The target is a DUF1877 family protein from Vagococcus. No binding was measured here: every structure and every outcome below is a computer prediction.

Target sequence: MSFFTFSIEGEKMPSLGECDMDDELYDYIYLSFDTLESVWVDGIKRKGFDYCGVSTVEKDIKKLMEILVNWQKSFELLPDTIDISTSIDSQTGEAIPCIYQKKDIMNQLTQIVSICEKAIEMDKRVVVFGL

Starting binder sequence: NHERARERKRRRRIRIATIKARELLERLERRVGDDAPDEIKYLLRQAQVILREVESLDDDDVERKQELLRVWMYTAAALTQALQ

Predicted structure:
């Protein structure tokens, strides 16, 4: 499965499956990250996260946390099973369904919010693995 | 179906990340001269070794490539920061 992993800089590298955002969830919400600054591996500050690399959030950790909490509030209003499709079958032109249990989306968001809270408390940066 | 599409997407991301890693490494190699501090030379050598291993692995070794690329990214970020 393909996903983003969130971690605290200087801490043990997370195991696969810990503090992850599934690609499908990322694809659904990623435009919200257009206002976030991160430092990419080449040292250049950019908006958002590197989908095929690693991005470090330093000044905007609180903003990242607020964006995720706002998504939690929005998802809370939805049914228990939701379609978060963002892709289209190139052969048929129809949306490719992406059915999620809301609980699973909320769990992913909660874990990442917790990482942000801990990083702020520890005065450390958040490292986002796009691979 | 969805699982096949996700696996193809993951392999594609790994391939793209490997290409971007090679391009960044080549830029870093041009910045590090023979007179660079030993720490910088060490980080550069580590980045070179790790990326060659990623490139030598079979395309189907996706999990191993991902693990190595994560380590590579940490090494490259440290090298980049040290050069600034």
């Amino acid at each position: 499965m393909s996903f983003f992993t969130f971690s605290i800089e200087g801490e043990k590298m997370p195991s696969l499956g810990e503090c992850d955002m599934d690609d499908e969830l990322y694809d659904y919400i990623y435009l919200s990250f257009d206002t976030l600054e991160s430092v990419w591996v080449d040292g250049i500050k950019r908006k958002g996260f590197d989908y095929c690399g690693v991005s470090t959030v330093e000044k905007d950790i609180k903003k990242l946390m607020e964006i995720l909490v706002n998504w939690q509030k929005s998802f809370e209003l939805l049914p228990d099973t939701i379609d978060i499709s963002t892709s289209i079958d190139s052969q048929t032109g129809e949306a490719i369904p992406c059915i999620y249990q809301k609980k699973d989306i909320m769990n992913q968001l909660t874990q990442i919010v917790s990482i942000c809270e801990k990083a702020i408390e520890m005065d450390k940066r958040v490292v986002v693995f796009g691979l | 179906n969805h699982e096949r599409a996700r696996e193809r997407k993951r392999r594609r991301r790994i391939r793209i990340a490997t290409i971007k890693a090679r391009e960044l490494l080549e830029r870093l190699e041009r910045r590090v001269g023979d007179d660079a501090p030993d720490e910088i030379k060490y980080l550069l050598r580590q980045a070179q070794v790790i990326l060659r291993e990623v490139e030598s692995l079979d395309d189907d070794d996706v999990e191993r490539k991902q693990e190595l690329l994560r380590v590579w990214m940490y090494t490259a970020a440290a090298l980049t920061q040290a050069l600034q």

## Trial 1

Does the binder bind the target better with Arg13→Lys + Ala78→Gln + Gln81→Arg? Position 13 is on the binder's helix 1; positions 78 and 81 are on its helix 3. The baseline here is the starting design.

Prediction: Yes, better. All three changes enter the baseline.

Binder Arg13 pairs with target Asp23, hydrogen-bonds to the backbone of Tyr51 and Gly130, and packs against Tyr51 and Cys52. Lys13 keeps the salt bridge and the Gly130 bond, gives up the one to Tyr51's backbone, and adds packing on Leu131. Ala78 and Gln81 have no steady contact with the target. Gln78 only grazes Glu11, while Arg81 forms a salt bridge with Glu58, despite sitting near the like-charged Arg125. That new charge pair may help, but the three changes arrive together and none can be credited alone.

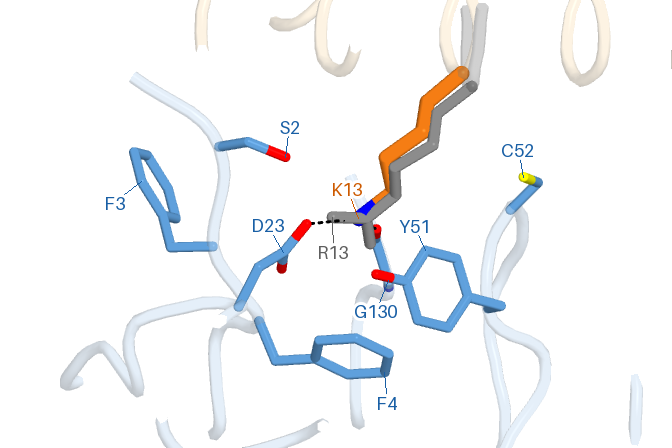
Close-up of Arg13→Lys, with the old side chain in gray, the new one in orange and target residues including Asp23, Tyr51, Cys52 and Gly130 in blue. These views use one predicted model apiece and draw its polar contacts as dashes; the description keeps to bonds found in a majority of the models.

## Trial 2

Would Lys9→Tyr + Arg70→Tyr be considered an affinity-maturing change? Position 9 is on helix 1 of the binder, position 70 on helix 3.

Prediction: No, it erodes affinity, and by a wide margin. The baseline is unchanged.

Lys9 forms salt bridges with the target's Asp23 and Asp27 and also contacts Tyr51. Tyr9 keeps only the Tyr51 contacts. Arg70 hydrogen-bonds to Thr5 and to the backbone of Leu131 while packing on Phe129; Tyr70 packs on Phe129 and Met13 but makes neither hydrogen bond. A likely reason is charge: tyrosine is neutral and cannot replace a lysine facing two aspartates. The binder also shifts in its predicted pose, so the loss can't be divided between the two positions.

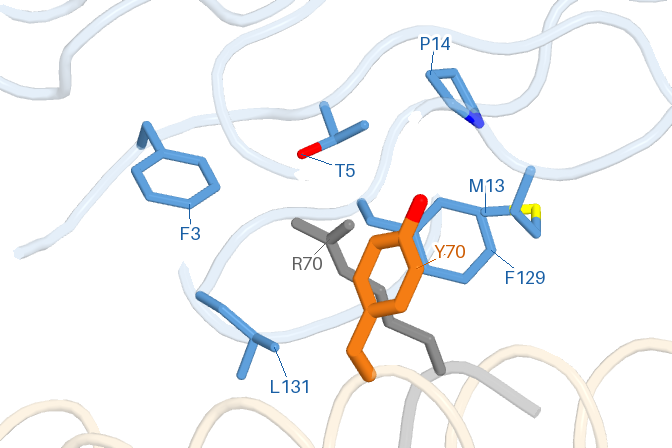
Close-up of Arg70→Tyr, with target residues including Thr5, Met13, Phe129 and Leu131.

## Trial 3

What happens to affinity for the target when Arg6→Met + Lys13→Ala is introduced into the binder? Both positions are on helix 1.

Prediction: Affinity falls. The baseline stays put.

Arg6 makes a salt bridge with target Glu24 and a hydrogen bond to Tyr100. Met6 still packs on Glu24, and on Asp23, but has no charge to offer either. Lys13 loses more: its salt bridge with Asp23, its bond to Gly130's backbone and its packing on Tyr51 all vanish, and Ala13 just grazes Cys52 and Leu131. Binder His2 picks up a hydrogen bond to Glu24, which evidently does not make up the difference. The inference is that two positive charges are missed beside an acidic patch.

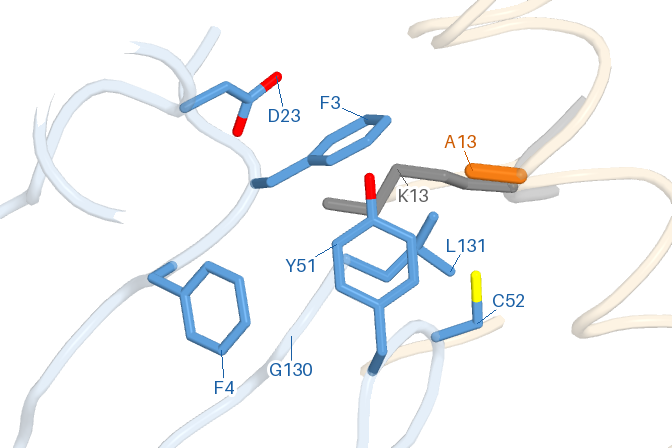
Close-up of Lys13→Ala, with target residues including Asp23, Tyr51, Cys52 and Gly130.

## Trial 4

Say we engineered Ile14→Val + Ala17→Asp + Arg81→Tyr into the binder. Gain, loss, or no real change in binding? Positions 14 and 17 are on helix 1, position 81 on helix 3.

Prediction: Loss, and a large one. None of the three is kept.

Ala17 packs on target Cys52 and Leu131; Asp17 instead hydrogen-bonds to Ser2. Ile14 touches Leu131 only lightly, and Val14 has no steady contact. Arg81 gives up its salt bridge with Glu58, while Tyr81 bonds to Ser7 and packs on Met13 and Val127. The whole binder settles into a different predicted pose, so these contacts can't be compared one for one. One plausible factor is the charged aspartate taking the place of a small nonpolar residue beside Leu131.

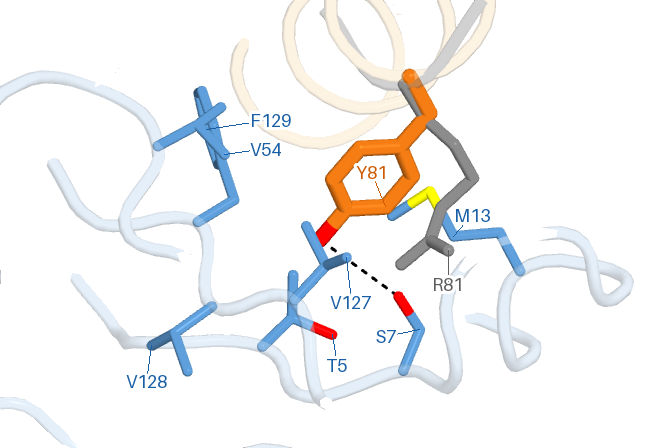
Close-up of Arg81→Tyr, the old binder laid onto the new pose, with target residues including Ser7, Met13 and Val127.

## Trial 5

I'm curious, and would appreciate your insight, about whether Lys13→Trp + Gln84→Asn leaves the target bound more firmly than the baseline does. Position 13 is on helix 1; position 84 is in the loop at the binder's end.

Prediction: No, far less firmly. The baseline holds.

Trp13 still packs on the target's Tyr51 and Cys52, but the salt bridge with Asp23, the bond to Gly130's backbone and the packing on Leu131 are gone. Asn84, one carbon shorter than glutamine, loses the hydrogen bond to Gly43's backbone and only brushes that residue. Binder Ile16 also drops its packing on Cys52. Tryptophan offers plenty of surface but no positive charge, which probably matters next to Asp23.

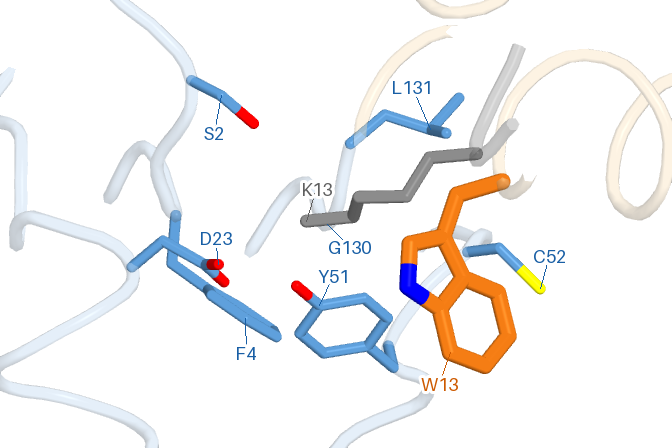
Close-up of Lys13→Trp, with target residues including Asp23, Tyr51, Cys52 and Gly130.

## Trial 6

Would the Arg6→Phe + Leu69→Lys variant bind the target weaker than the baseline, or stronger? Position 6 is on helix 1, position 69 on helix 3.

Prediction: Weaker, most likely. The baseline carries on as it was.

Phe6 packs on target Glu24 and Ile96, but the salt bridge with Glu24 and the hydrogen bond to Tyr100 disappear. Lys69 keeps Leu69's packing on Leu131 and even adds a hydrogen bond to its backbone. The pose shifts, and binder Lys9 loses its salt bridges with Asp23 and Asp27. New packing by His2 and Ala5 doesn't rescue the prediction. The likely cost is lost charge pairing along helix 1, though the shift blurs which change is responsible.

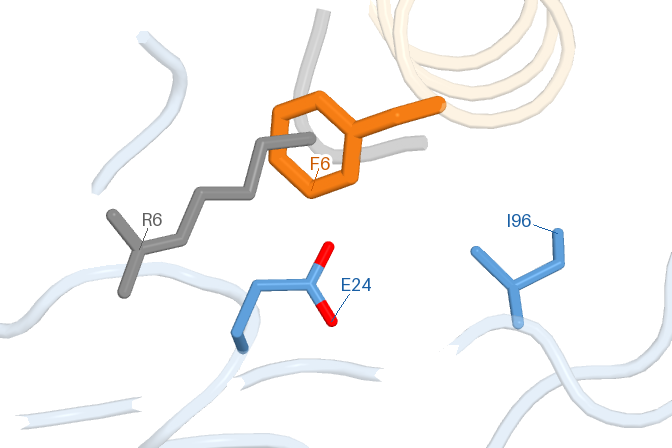
Close-up of Arg6→Phe, the old binder laid onto the new pose, with target residues Glu24 and Ile96.

## Trial 7

Does the binder bind the target better with Arg10→His + Gln66→Arg? Position 10 is on helix 1 and position 66 on helix 3.

Prediction: Yes, better. Both changes join the baseline.

Arg10 packs on the target's Met1 and bonds to its backbone. His10 turns to other partners, packing on Phe3 and hydrogen-bonding to Asp23. Gln66 holds Leu131 by packing and a backbone hydrogen bond; Arg66 keeps the packing, adds Met1 and Phe3, and bonds to Ser2's backbone. Binder His2 now packs on Ile96 and Pro97, and Lys13 trades its Asp23 salt bridge for packing on Phe3. Arginine's longer side chain probably helps it reach the target's first residues, but the two changes are not separated.

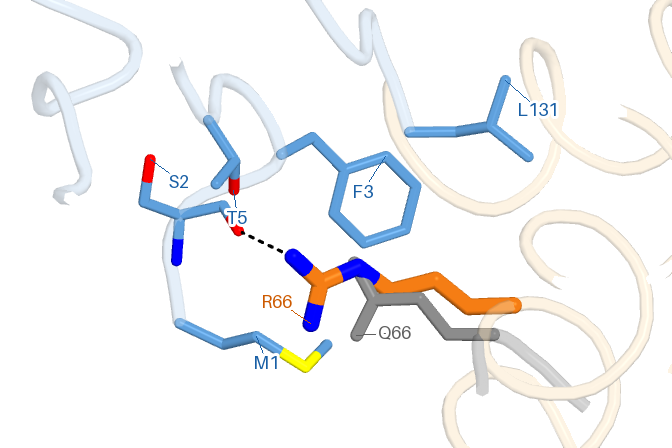
Close-up of Gln66→Arg, with target residues including Met1, Ser2, Phe3 and Leu131.

## Trial 8

Would Ile16→Thr + Ala17→Ser + Leu24→Val be considered an affinity-maturing change? All three positions are on helix 1.

Prediction: No, it erodes affinity. The baseline remains.

Thr16 still packs on target Cys52, as Ile16 does. Ser17 keeps Ala17's packing on Leu131 and gains contacts with Cys52, including a hydrogen bond to its backbone. Val24 stays on Val41 but loses Asp42. Elsewhere, His2 comes off Pro97 and Met73 swaps Val41 for Phe129. Smaller side chains at 16 and 24 may fill the interface less well, but the contacts alone give no firm explanation.

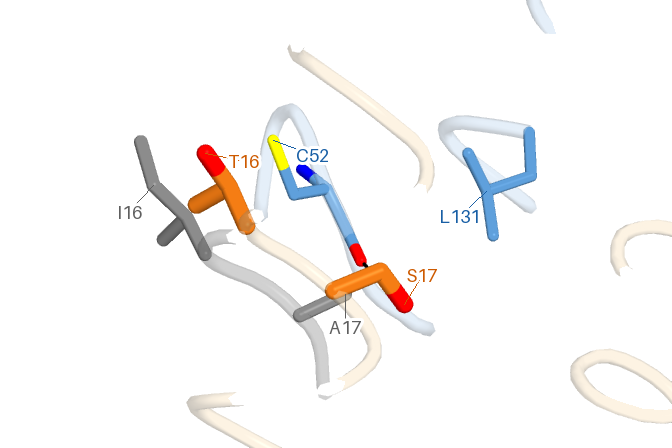
Close-up of Ile16→Thr and Ala17→Ser, with target residues Cys52 and Leu131.

## Trial 9

What happens to affinity for the target when His2→Arg + Lys9→Arg + Lys13→Arg is introduced into the binder? All three positions lie on helix 1.

Prediction: Affinity falls sharply. The baseline keeps its histidine and both lysines.

On paper, two of the arginines look busier. Arg9 pairs with target Asp23 as well as Asp27 and bonds to Tyr51; Arg13 gains a salt bridge with Asp23 and a bond to Ser2, though it leaves Phe3. Arg2 pairs with Glu24 but gives up His2's packing on Ile96 and Pro97 and its bond to Pro97's backbone. That lost packing may be part of the cost. Extra charge pairs are clearly no guarantee of a better prediction.

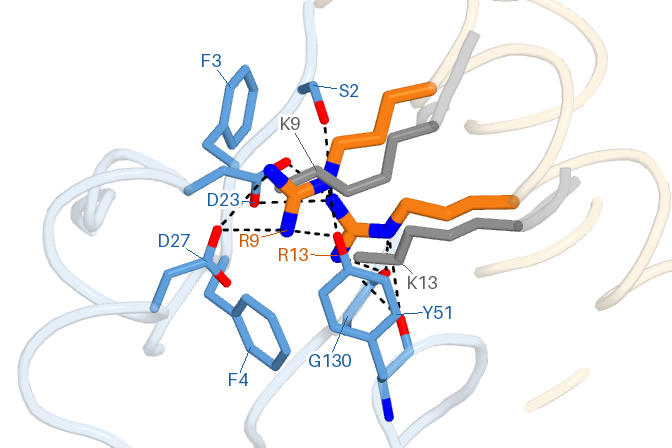
Close-up of Lys9→Arg and Lys13→Arg, with target residues including Ser2, Asp23, Asp27 and Tyr51.

## Trial 10

Say we engineered Arg66→Gln + Arg70→Lys + Gln78→Ala into the binder. Gain, loss, or no real change in binding? All three positions are on helix 3.

Prediction: Loss, and a large one. The baseline is retained.

Gln66 returns to holding only Leu131 on the target, so Arg66's contacts with Met1, Ser2 and Phe3 go. Lys70 keeps the hydrogen bond to Thr5 and the packing on Phe129 but loses Leu131 entirely. Position 78 goes from a faint touch on Glu11 to nothing steady. His10 also leaves Phe3 and Asp23. The shorter glutamine probably can't span what arginine does at 66, though the result belongs to all three changes.

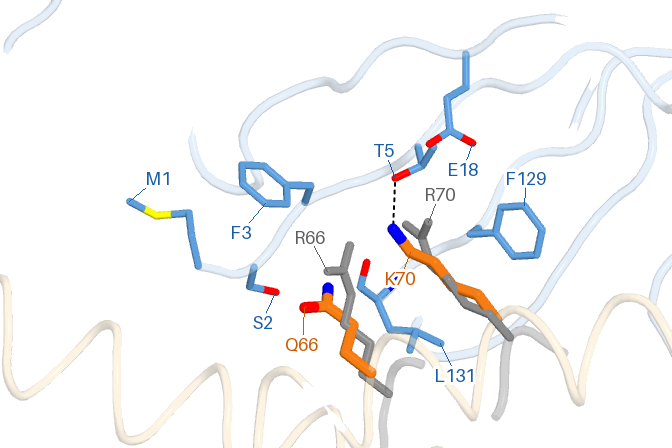
Close-up of Arg66→Gln and Arg70→Lys, with target residues including Met1, Phe3, Thr5 and Leu131.

## Trial 11

I'm curious, and would appreciate your insight, about whether Glu63→Ile + Arg66→Lys + Arg81→Glu leaves the target bound more firmly than the baseline does. Again, all three positions are on helix 3.

Prediction: No, far less firmly. The baseline is untouched.

Glu63 packs on target Met1; Ile63 has no steady contact. Lys66 still packs on Phe3 and Leu131 but loses Met1 and the bond to Ser2's backbone. Arg81 pairs with Glu9, whereas Glu81 pairs with Arg125, so one salt bridge replaces another. On helix 1, His2 loses Ile96 and Pro97. The thinner grip on the target's first residues is a reasonable suspect, with no way to single out one change.

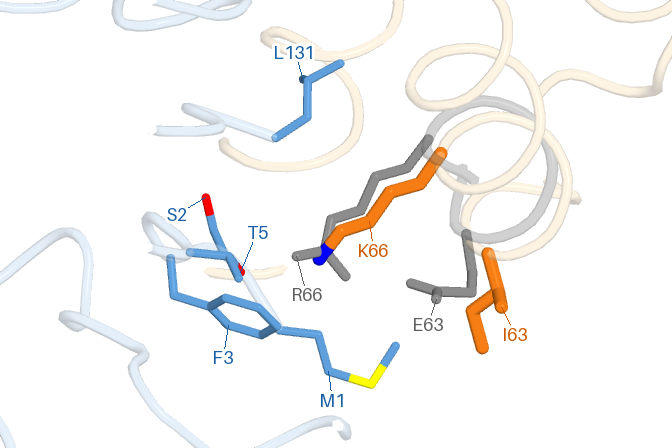
Close-up of Glu63→Ile and Arg66→Lys, with target residues including Met1, Ser2, Phe3 and Leu131.

## Trial 12

Would the His10→Arg + Ile14→Ala + Ala17→Trp variant bind the target weaker than the baseline, or stronger? These positions are all on helix 1.

Prediction: Weaker, most likely, and by a lot. The baseline stands.

Arg10 goes back to Met1, leaving the target's Phe3 and Asp23. Ala14 is too short to keep Ile14's packing on Phe3 and only skims Leu131. Trp17 packs on Cys52, Gly53 and Leu131, more than Ala17 reaches. Meanwhile, Arg66 loses its bond to Ser2's backbone and Arg70 its packing on Leu131. Tryptophan is far bulkier than alanine, so it may be crowding its surroundings.

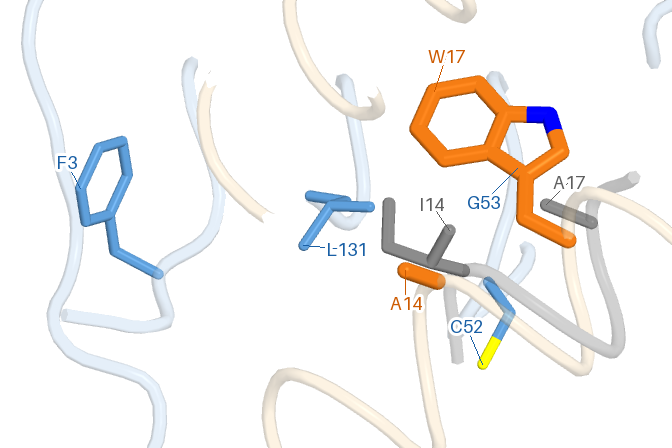
Close-up of Ile14→Ala and Ala17→Trp, with target residues Phe3, Cys52, Gly53 and Leu131.

## Trial 13

Does the binder bind the target better with His10→Gln + Leu24→Ile + Gln84→Glu? Positions 10 and 24 are on helix 1, and position 84 is in the end loop.

Prediction: No, much worse. The baseline stays as it is.

Gln10 bonds to the backbone of target Met1 but abandons Phe3 and Asp23. Ile24 keeps Val41 and loses Asp42. Glu84 gives up what was only a light touch on Gly43. Lys13 regains its salt bridge with Asp23 yet loses its packing on Phe3. Glutamine lacks histidine's aromatic ring, which may explain the weaker hold on Phe3.

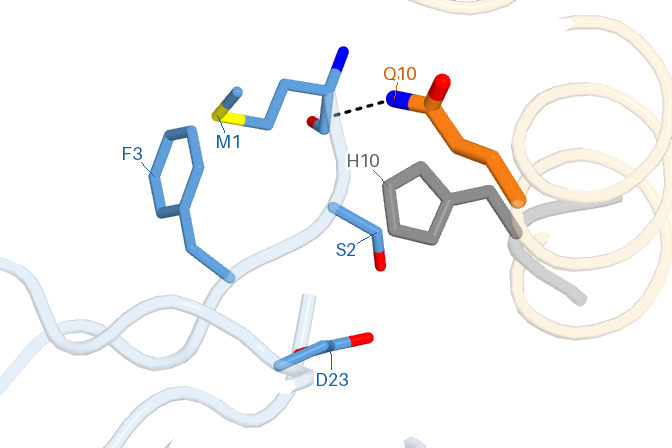
Close-up of His10→Gln, with target residues Met1, Ser2, Phe3 and Asp23.

## Trial 14

Would Ala17→Ser + Arg70→Lys be considered an affinity-maturing change? Position 17 is on helix 1, position 70 on helix 3.

Prediction: No, it erodes affinity severely. The baseline is kept.

Ser17 gains contacts with target Cys52 and keeps Leu131. Lys70 holds on to Phe129 alone: the hydrogen bonds to Thr5 and to Leu131's backbone are lost, along with the packing on Leu131. His2 and Glu63 also let go of Pro97 and Met1. Lysine carries arginine's charge but has fewer groups for hydrogen bonding, so the change at 70 is the likelier culprit, though not a proven one.

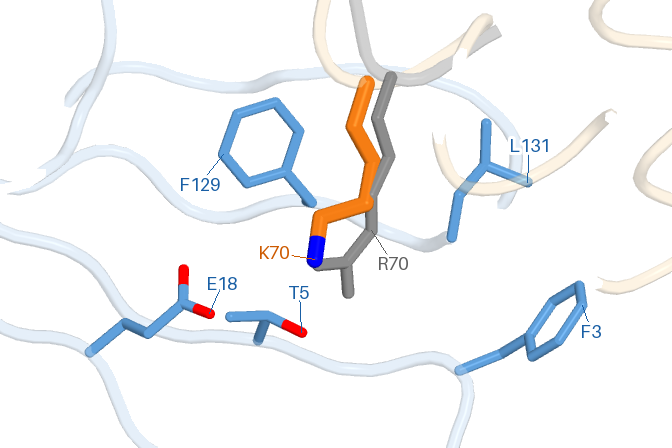
Close-up of Arg70→Lys, with target residues including Thr5, Phe129 and Leu131.

## Trial 15

What happens to affinity for the target when His10→Phe + Ile14→Leu is introduced into the binder? Both positions are on helix 1.

Prediction: Affinity falls. Neither change is carried forward.

Phe10 packs on the target's Met1 and Ser2 rather than Phe3, and the hydrogen bond to Asp23 is gone. Leu14 moves from Phe3 to Leu131. Lys13 gains a salt bridge with Asp23, but His2 loses its contacts with Ile96 and Pro97. Phenylalanine keeps an aromatic ring but has no polar group to meet Asp23, which probably contributes.

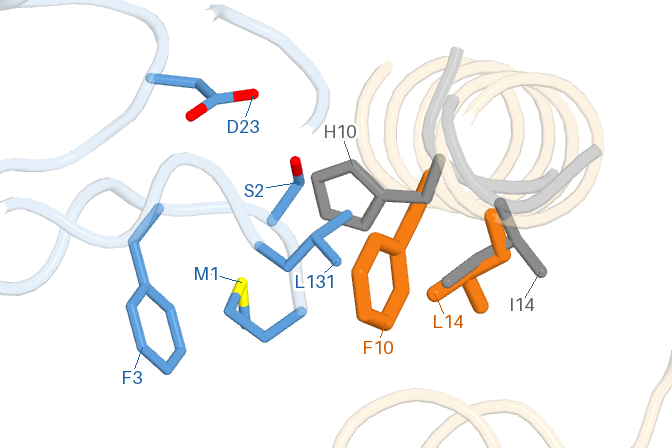
Close-up of His10→Phe and Ile14→Leu, with target residues including Met1, Phe3, Asp23 and Leu131.

## Trial 16

Say we engineered Lys13→Arg + Ile16→Thr + Val49→Thr into the binder. Gain, loss, or no real change in binding? Positions 13 and 16 are on helix 1, position 49 on helix 2.

Prediction: Loss. The baseline doesn't move.

Arg13 keeps all of Lys13's contacts and adds a salt bridge with target Asp23. Thr16 still packs on Cys52, and position 49 has no steady target contact either way. The visible losses are elsewhere: His2 from Pro97 and Met73 from Val41. These contacts don't really explain the result.

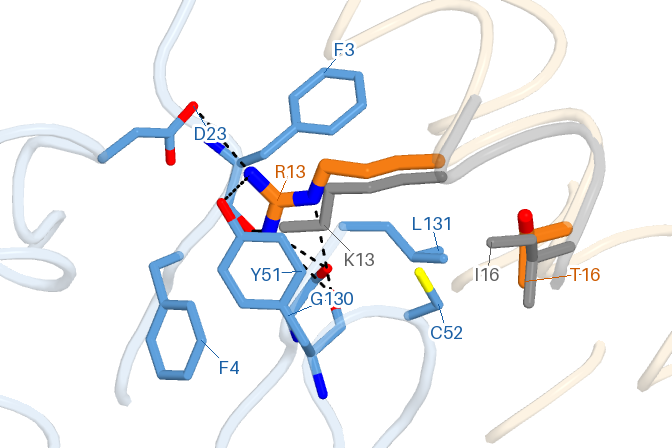
Close-up of Lys13→Arg and Ile16→Thr, with target residues including Asp23, Tyr51, Cys52 and Gly130.

## Trial 17

I'm curious, and would appreciate your insight, about whether Leu24→Lys + Tyr74→Ser leaves the target bound more firmly than the baseline does. Position 24 is on helix 1, position 74 on helix 3.

Prediction: No, far less firmly. The baseline survives.

Leu24 packs on target Val41 and Asp42; Lys24 has no steady contact. Tyr74 packs on Gly10, Met13 and Val127 and bonds to Gly10's backbone, and Ser74 makes none of these contacts. Serine is simply too small to replace a tyrosine's broad ring, a likely source of much of the loss.

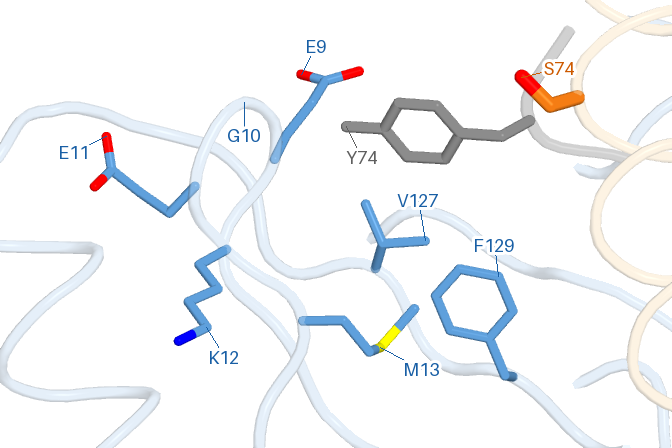
Close-up of Tyr74→Ser, with target residues including Gly10, Met13 and Val127.

## The final design

The best design overall is the baseline set in trial 7. It carries Arg10→His, Arg13→Lys, Gln66→Arg, Ala78→Gln and Gln81→Arg, and is predicted to bind far better than the start.

Final binder sequence: NHERARERKHRRKIRIATIKARELLERLERRVGDDAPDEIKYLLRQAQVILREVESLDDDDVERKRELLRVWMYTAAQLTRALQ

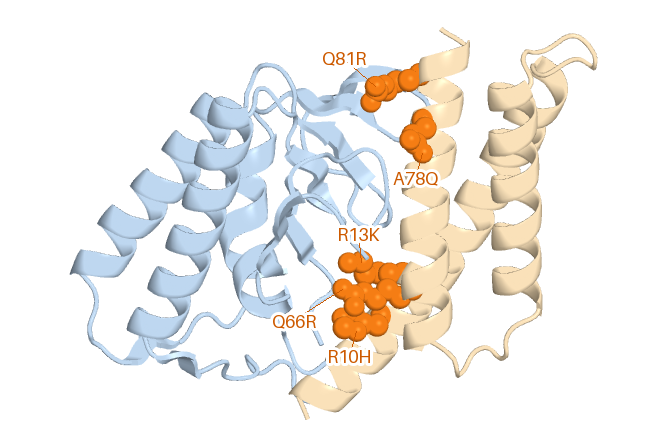
The whole final complex, with the target in pale blue, the binder in pale orange and the side chains that differ from the start shown as orange spheres.

## What this target wants from a binder

Every trial combines changes, so these lessons are what the predictions favor, not proof for single residues.

On helix 1, they favor positive side chains facing the target's acidic patch: Arg6 near Glu24, Lys9 near Asp27, and Lys13 beside Tyr51 and Gly130. Neutral replacements at these positions all appear in losing trials. Arginine at 9 or 13 fares no better in the combinations tried, even with added salt bridges. His10 suits Phe3 and Asp23 together; arginine, glutamine and phenylalanine each lose both contacts. His2 is worth keeping against Ile96 and Pro97.

On helix 3, Arg70 looks hard to replace: tyrosine and lysine both lose its hydrogen bond to Leu131's backbone. Arg66 reaches Met1 and Ser2, where glutamine and lysine fall short. Tyr74 supplies a broad aromatic surface near Met13.

Between these sit the nonpolar positions. Leu24 covers Val41 and Asp42, and no substitute keeps both. Ile14 and Ile16 are best left alone, and so is the small Ala17, where aspartate, serine and tryptophan all feature in losing trials, though the contacts don't always say why.

Avoid removing positive charge near the acidic patch, shortening the arginines that hold the target's two ends, and judging a change by its count of new contacts alone.